Side-chain changes in a nanobody directed at an anaerobic benzoate catabolism transcriptional regulator

The target is an anaerobic benzoate catabolism transcriptional regulator from Planctomycetia, and the sequence used here may represent one domain of it.

Target sequence: MLSKDCKHPTILGGKQQPAATTESEAEMTFGERVRELRHAKGWSLRVLAEKVDVGFTYLSRVENGRLNFGDYPSDALIHRLADALEADEEELTVLAERVPERIRRRVLQRPDVFGALANCDDKTLDKLMTEIGKKRRNR

Starting nanobody sequence: QVQLQESGGGLVEAGGSLRLSCLGSGLVSSLIAMGWFRQAPGKEREFVASIRLRSGQTNYADSVKGRFTISRDNAKNTVYLQMSSLKPEDTAVYYCAGADRNGKKVWGQGTQVTVSS

The two are predicted to dock like this:
Amino acid sequence: MLSKDCKHPTILGGKQQPAATTESEAEMTFGERVRELRHAKGWSLRVLAEKVDVGFTYLSRVENGRLNFGDYPSDALIHRLADALEADEEELTVLAERVPERIRRRVLQRPDVFGALANCDDKTLDKLMTEIGKKRRNR
Amino acid sequence: QVQLQESGGGLVEAGGSLRLSCLGSGLVSSLIAMGWFRQAPGKEREFVASIRLRSGQTNYADSVKGRFTISRDNAKNTVYLQMSSLKPEDTAVYYCAGADRNGKKVWGQGTQVTVSS
């Protein structure tokens, strides 16, 4: 049950992105989230670096957002970080600006659904999230 | 396949300002960051500035901090480099770069910036 805003293809093509800089200051960067999780474990950078098999200097650059262009964490490193930190791997994946594999598979299974969703505005997507929450509670 | 097209280069007097633009086209959704590099004659290409496309997080070379600002236009797949307080040593060909999730880079053809004294 999608609103007419979702079924009407909008002029909002794939070139438009929501302004992540407006009020998303509560959104952490990947590095800030990794640092937060590491601190929750009480670990030094060296301890985490050993656990995930990278140099501590590289991990420091990851946490502080000072990576050289193109030296961004691999999927394998994101997995090892999530495992070591006992953290939500999909959250870390999205913060690293990647699509989790579970979601990618669903897109391929239901391209009709995700095609329609890609044209929805944020208000419609918020309404859909509320509706999904109702169905999960009513089970 | 991603194509990057720079514009905005030219001749400018020392102390002046210039804004470079980099338009991405094609499979731009594959990129996680865009940035600028520069290459002066006889020198290696060096990093200038970058921006993470989702978060907006920026990074700058020490030589340009406080003088250059990288930004993006969310609607246009365009990244800008606002250059202020230009010095002759900023003279170079400026290249736009994109990076994907695997660290592979794509490059534009470059735009000449010449700062005269």

The site consists of target Glu32, in a helix, and the loop residues Glu27, Thr29, Gly65, Arg66, Phe69, Gly70, Tyr72, Glu97 and Arg98. All structures and binding effects described here are computed, and none is measured.

The binder is a 117-residue nanobody, numbered sequentially along its chain rather than by an antibody scheme. Each variant is built on and compared with the incumbent, the best design up to that point. The first incumbent is the starting sequence, which has no reliably modelled position on the target.

Changing alanine 99 to isoleucine, in the binder's CDR3 loop, is predicted to be unfavorable for binding. The change puts a bulky, branched hydrocarbon in place of a methyl group. Neither design settles into a dependable pose, so no contact accounts for the loss, and alanine stays.

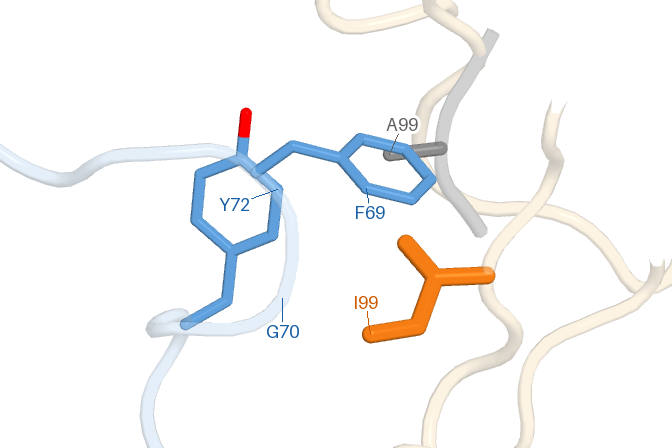
Alanine 99 to isoleucine, with the old side chain in gray, the new one in orange and target Phe69, Gly70 and Tyr72 in blue. Here and below, any dashes link polar atoms that lie close in one sampled model; only those that persist from model to model count as bonds in the text.

The predicted affinity of the alanine 33 to arginine variant, altered in CDR1, probably sinks below that of the incumbent. Arginine adds both length and positive charge. With the placement uncertain before and after, neither property can be singled out, and the change is dropped.

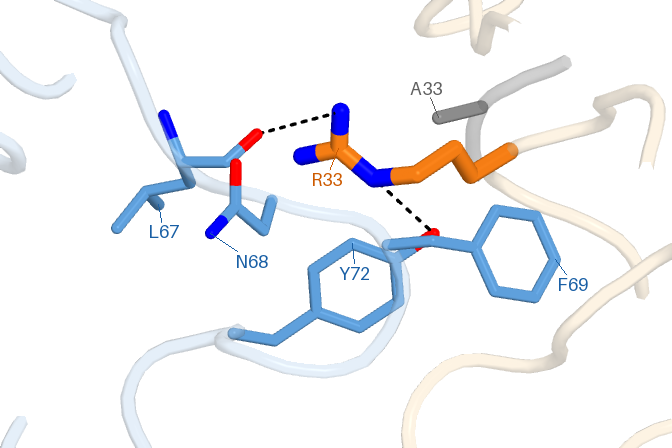
Alanine 33 to arginine, with target Leu67, Asn68, Phe69 and Tyr72.

Following the change of isoleucine 32 to valine, also in CDR1, computed affinity decreases relative to the incumbent. Valine keeps the branched, nonpolar character but is one carbon shorter. That carbon may supply useful packing, although the models are too uncertain to show against what. Isoleucine is retained.

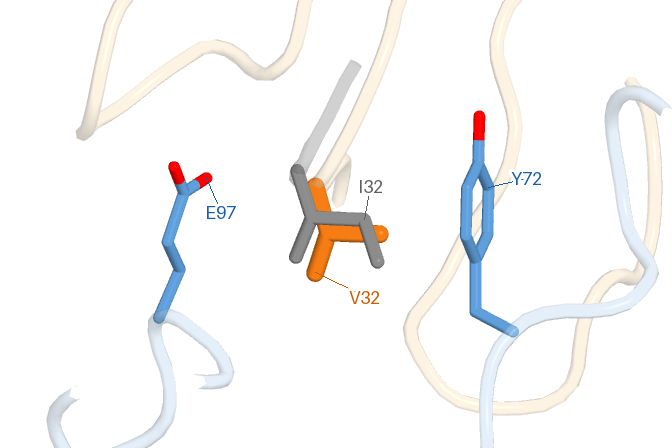
Isoleucine 32 to valine, with target Tyr72 and Glu97.

With asparagine 59 to aspartate in CDR2, and alanine 99 to aspartate and glycine 103 to alanine in CDR3, the modelled grip on the target neither tightens nor loosens appreciably. Two added negative charges and a methyl group leave the pose unresolved. The changes could each be neutral or could offset one another, and none is adopted.

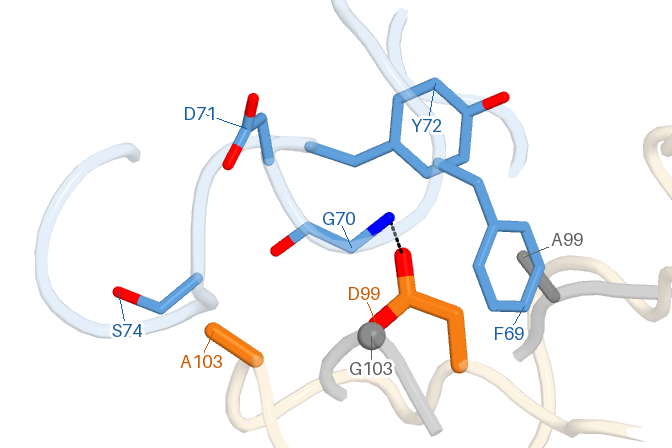
Alanine 99 to aspartate and glycine 103 to alanine, with target Phe69, Gly70, Asp71, Tyr72 and Ser74.

With serine 50 to threonine and serine 55 to phenylalanine in CDR2, and glycine 103 to valine in CDR3, the binder is predicted to underperform the incumbent. Each replacement is larger and more hydrophobic than the original, yet no trustworthy interface emerges. The loss cannot be assigned to any one of them, and all are discarded.

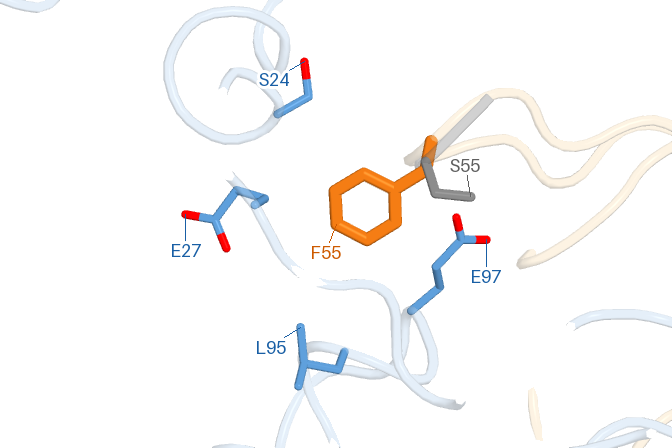
Serine 55 to phenylalanine, with target Ser24, Glu27, Leu95 and Glu97.

The combination of isoleucine 32 to valine in CDR1 with arginine 101 to serine and glycine 103 to phenylalanine in CDR3 is computed to be unfavorable. The pose remains undefined. Because the valine is already predicted to be detrimental alone, the variant says little about removing the charge or adding the ring in CDR3. The incumbent stands.

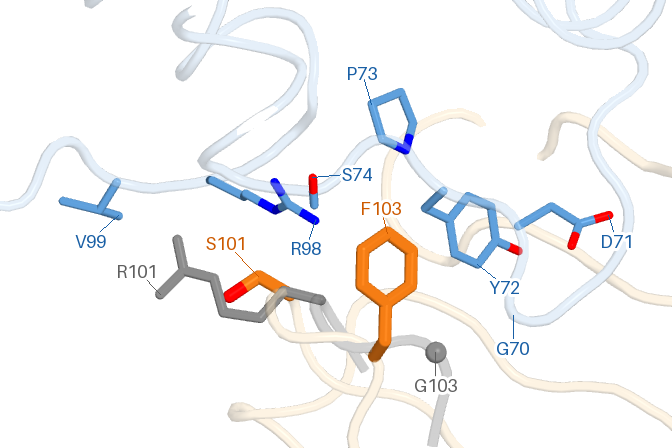
Arginine 101 to serine and glycine 103 to phenylalanine, with target Gly70, Asp71, Tyr72, Pro73, Ser74, Arg98 and Val99.

For leucine 53 to arginine, in CDR2, modelled affinity probably falls below the incumbent's. A positive side chain might in principle pair with one of the site's glutamates, but no reliable pose supports such a pairing. Leucine is kept.

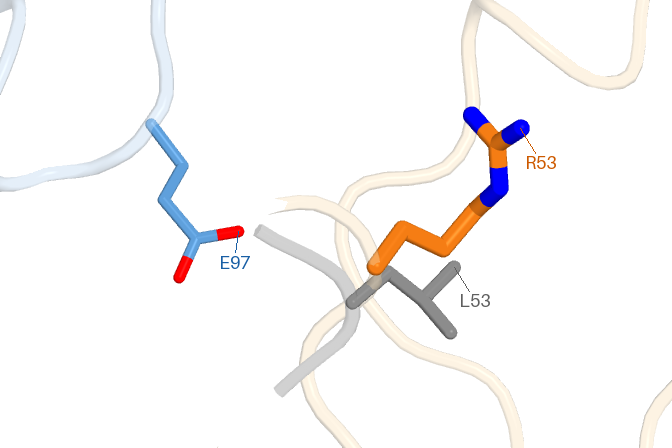
Leucine 53 to arginine, with target Glu97.

After the change of isoleucine 32 to tyrosine in CDR1, expected affinity decreases against the incumbent. No dependable contacts are available to explain this. Since both the smaller valine and this larger aromatic residue fare worse, the position may be sensitive to shape, and it stays isoleucine.

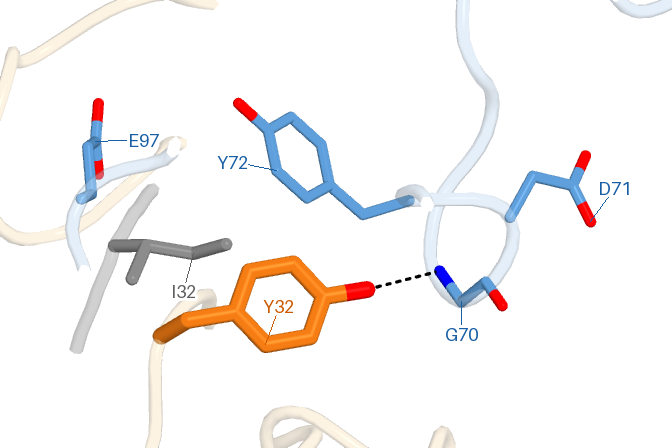
Isoleucine 32 to tyrosine, with target Gly70, Asp71, Tyr72 and Glu97.

The predicted grip of the alanine 99 to threonine variant loosens, and the change is rejected. The binding mode is still unclear. Threonine, like isoleucine, branches at the carbon next to the backbone, whereas the aspartate in the earlier level-ranking combination does not. Such branching may therefore suit this part of CDR3 poorly.

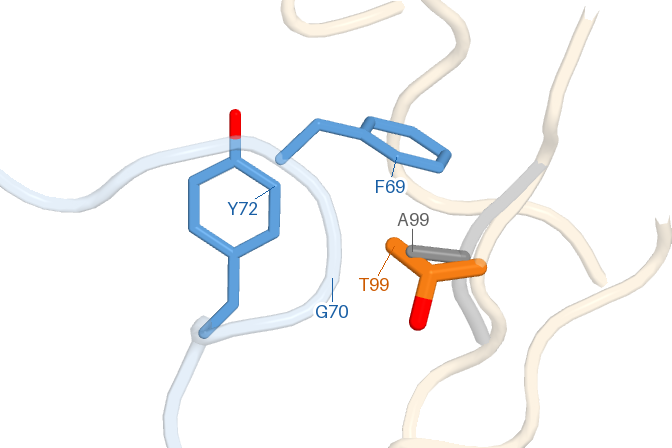
Alanine 99 to threonine, with the old binder laid onto the new pose and target Phe69, Gly70 and Tyr72 drawn.

Carrying serine 55 to asparagine in CDR2, with glycine 98 to aspartate and aspartate 100 to lysine in CDR3, the binder is expected to do worse than the incumbent. The set removes a flexible glycine and rearranges charge at the start of CDR3. Without a credible pose these effects cannot be separated, and the set is dropped.

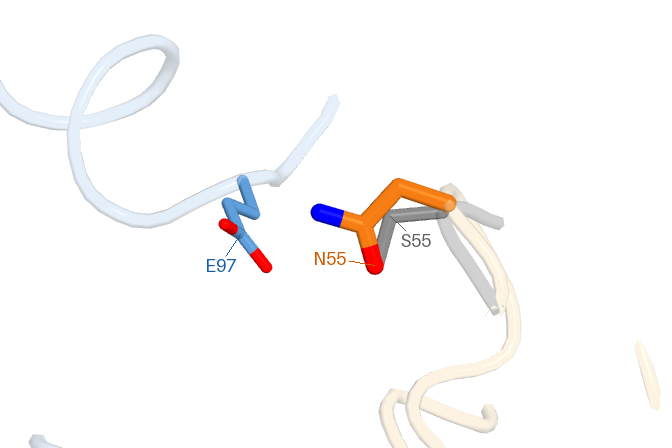
Serine 55 to asparagine, with the old binder laid onto the new pose and target Glu97 drawn.

Changing glycine 35 to histidine, at the end of CDR1, is unfavorable in the prediction. It introduces a polar ring where there is no side chain to begin with. The uncertain models offer no explanation at the interface, and glycine remains.

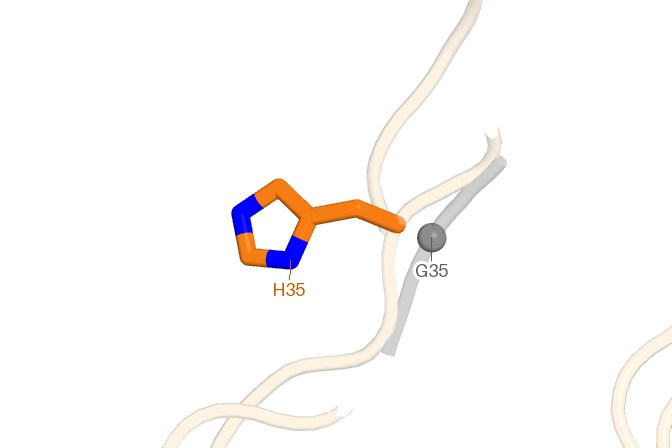
Glycine 35 to histidine, with the old binder laid onto the new pose and no target residue near enough to draw.

The computed affinity of the glycine 35 to leucine variant probably drops beneath the incumbent's, so glycine is again retained. The placement is no better defined. A polar and a nonpolar replacement give the same result, which suggests that bulk is the difficulty, perhaps because it crowds neighboring binder residues.

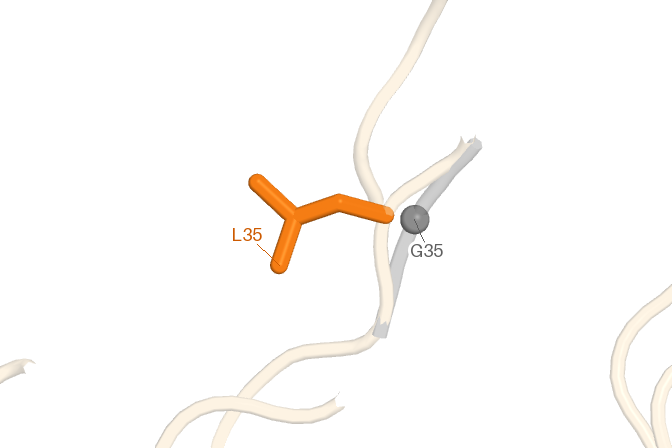
Glycine 35 to leucine, with the old binder laid onto the new pose and no target residue near enough to draw.

Following serine 55 to aspartate, in CDR2, predicted affinity decreases with the incumbent as reference. This is the position's first change in isolation, after phenylalanine and asparagine in losing combinations. All three are larger than serine, so a compact residue may be preferred, though no firm contact confirms it. Serine stays.

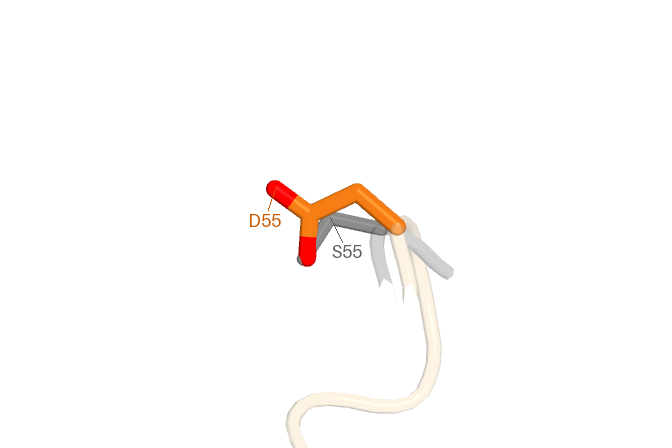
Serine 55 to aspartate, with the old binder laid onto the new pose and no target residue near enough to draw.

The modelled hold of the isoleucine 32 to serine variant on the target loosens, and its pose stays unresolved. A small polar residue thus joins valine and tyrosine in falling short. The simplest inference is that this CDR1 position benefits from the size and nonpolar shape of isoleucine, which is kept.

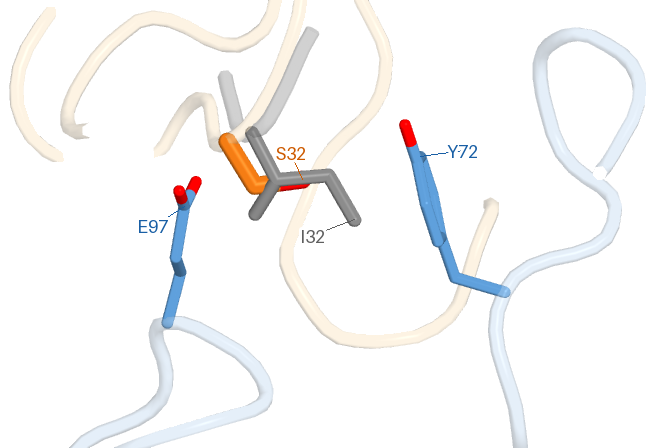
Isoleucine 32 to serine, with target Tyr72 and Glu97.

With arginine 54 to leucine in place in CDR2, the binder is predicted to outperform the incumbent. The arginine design has no dependable placement, whereas the new model has interpretable contacts, with binder Leu54 lying against target Glu97. Giving up a positive charge beside a glutamate may seem costly, but glutamate also has a short hydrocarbon stem that can accept nonpolar contact. A shorter, less mobile side chain may help the loop settle there. This variant becomes the incumbent.

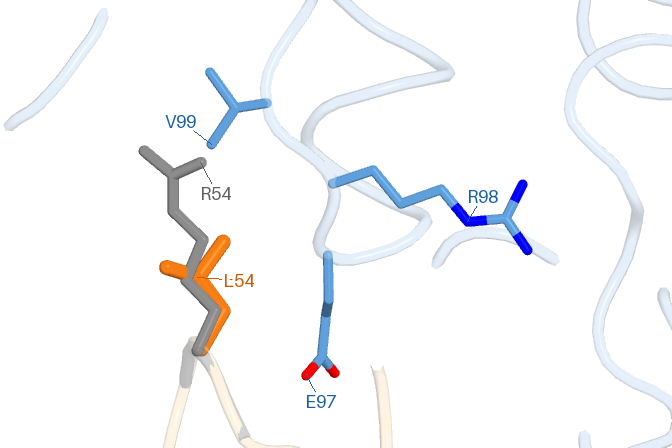
Arginine 54 to leucine, with the old binder laid onto the new pose and target Glu97, Arg98 and Val99 drawn.

Adding glutamine 57 to arginine in CDR2, with arginine 101 to proline and lysine 105 to isoleucine in CDR3, is predicted to be favorable. Binder position 57 makes no persistent target contact as either residue. In the incumbent, binder Arg101 forms a salt bridge with target Asp75 and rests on target Arg98, but also lies close to the like charge of target Arg104. Proline gives up both the salt bridge and the repulsion, and only grazes target Tyr72, Pro73, Ser74 and Arg98. At binder position 105, lysine and isoleucine both lie against target Phe69.

Plausibly, proline stiffens CDR3 and removes positive charge from an arginine-bearing surface, while isoleucine gives the phenyl ring a fully nonpolar partner. No variant isolates these changes, so the credit belongs to the set, and all three are carried forward.

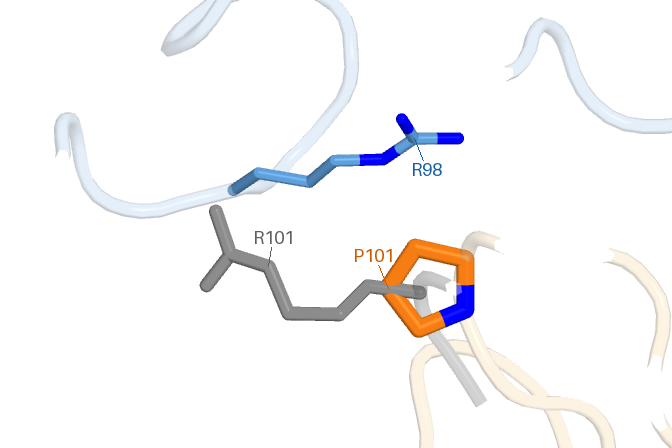
Arginine 101 to proline, with the old binder laid onto the new pose and target Arg98 drawn.

The predicted affinity of the alanine 33 to glutamate variant, altered in CDR1, probably rises above that of the incumbent. Alanine sits against target Phe69 and Tyr72. Glutamate keeps the contact with Phe69 and forms a hydrogen bond to Tyr72, consistent with a side chain that offers a nonpolar stem to one ring and an acceptor to the hydroxyl of the other. Arginine, tried here on the starting sequence, is longer and cannot serve as that acceptor, which may explain the contrast.

The pose also shifts. Binder Arg57 comes to rest on target Thr29, binder Arg52 loses its hydrogen bond to the backbone of target Ala96, and both Arg52 and Leu54 lose their packing against target Glu97. The gain may therefore reflect the new placement as well as the new bond. The change is kept.

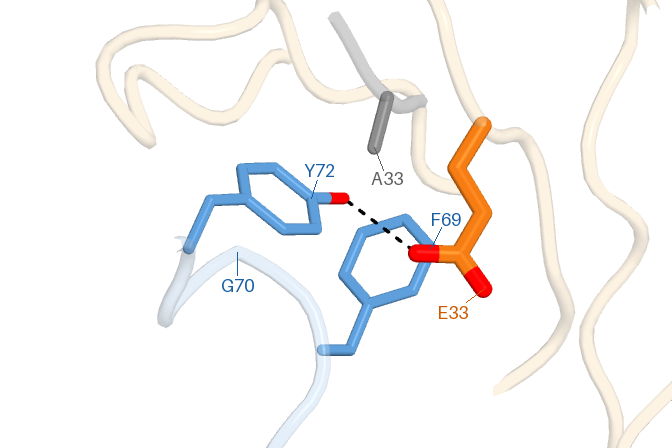
Alanine 33 to glutamate, with target Phe69, Gly70 and Tyr72.

This last variant is the best design overall, and it differs from the start at Glu33, Leu54, Arg57, Pro101 and Ile105. Its predicted binding is far better than that of the starting nanobody, although the modelled interface is only moderately confident.

Final nanobody sequence: QVQLQESGGGLVEAGGSLRLSCLGSGLVSSLIEMGWFRQAPGKEREFVASIRLLSGRTNYADSVKGRFTISRDNAKNTVYLQMSSLKPEDTAVYYCAGADPNGKIVWGQGTQVTVSS

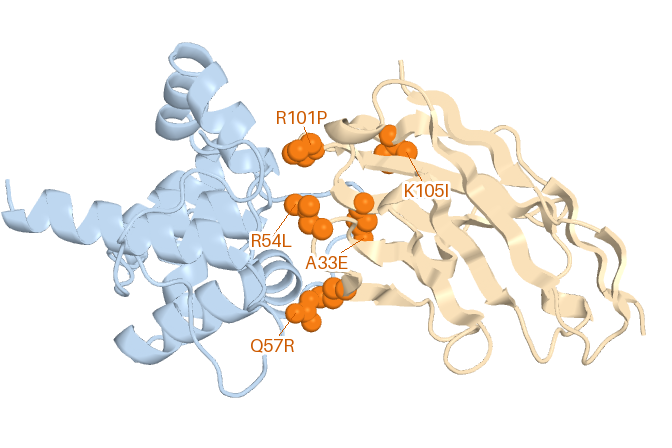
The whole final complex, with the target in pale blue, the binder in pale orange and the side chains that differ from the start as orange spheres.

The predictions favor a binder organized around target Phe69 and Tyr72. Phe69 takes mainly small or nonpolar partners: binder Ser50, Ala99, Ile105, the framework residues Phe37 and Ala97, and presumably the stem of Glu33. Tyr72 is covered by binder Ile32, Arg52 and Ala99, and is well served by a hydrogen-bonding carboxylate at position 33.

Around this aromatic center, the favored contacts are more polar. Target Glu97 forms a salt bridge with binder Arg52 and also touches Ile32. Target Arg98 lies against binder Pro101 and hydrogen-bonds to its backbone and to Asn102. Binder Arg57 reaches target Thr29 and hydrogen-bonds to the backbone of target Glu27. Leucine is favored over arginine at binder position 54, even though its contact with Glu97 does not survive the shift in pose. Binder Lys65, in the framework, remains near target Arg66, a possible repulsion that no variant tests.

The predictions disfavor valine, tyrosine or serine at binder position 32, arginine at 33 or 53, bulk at 35, aspartate at 55, and isoleucine or threonine at 99. These cautions all come from the starting background, where the pose is uncertain, so their structural causes remain inferences.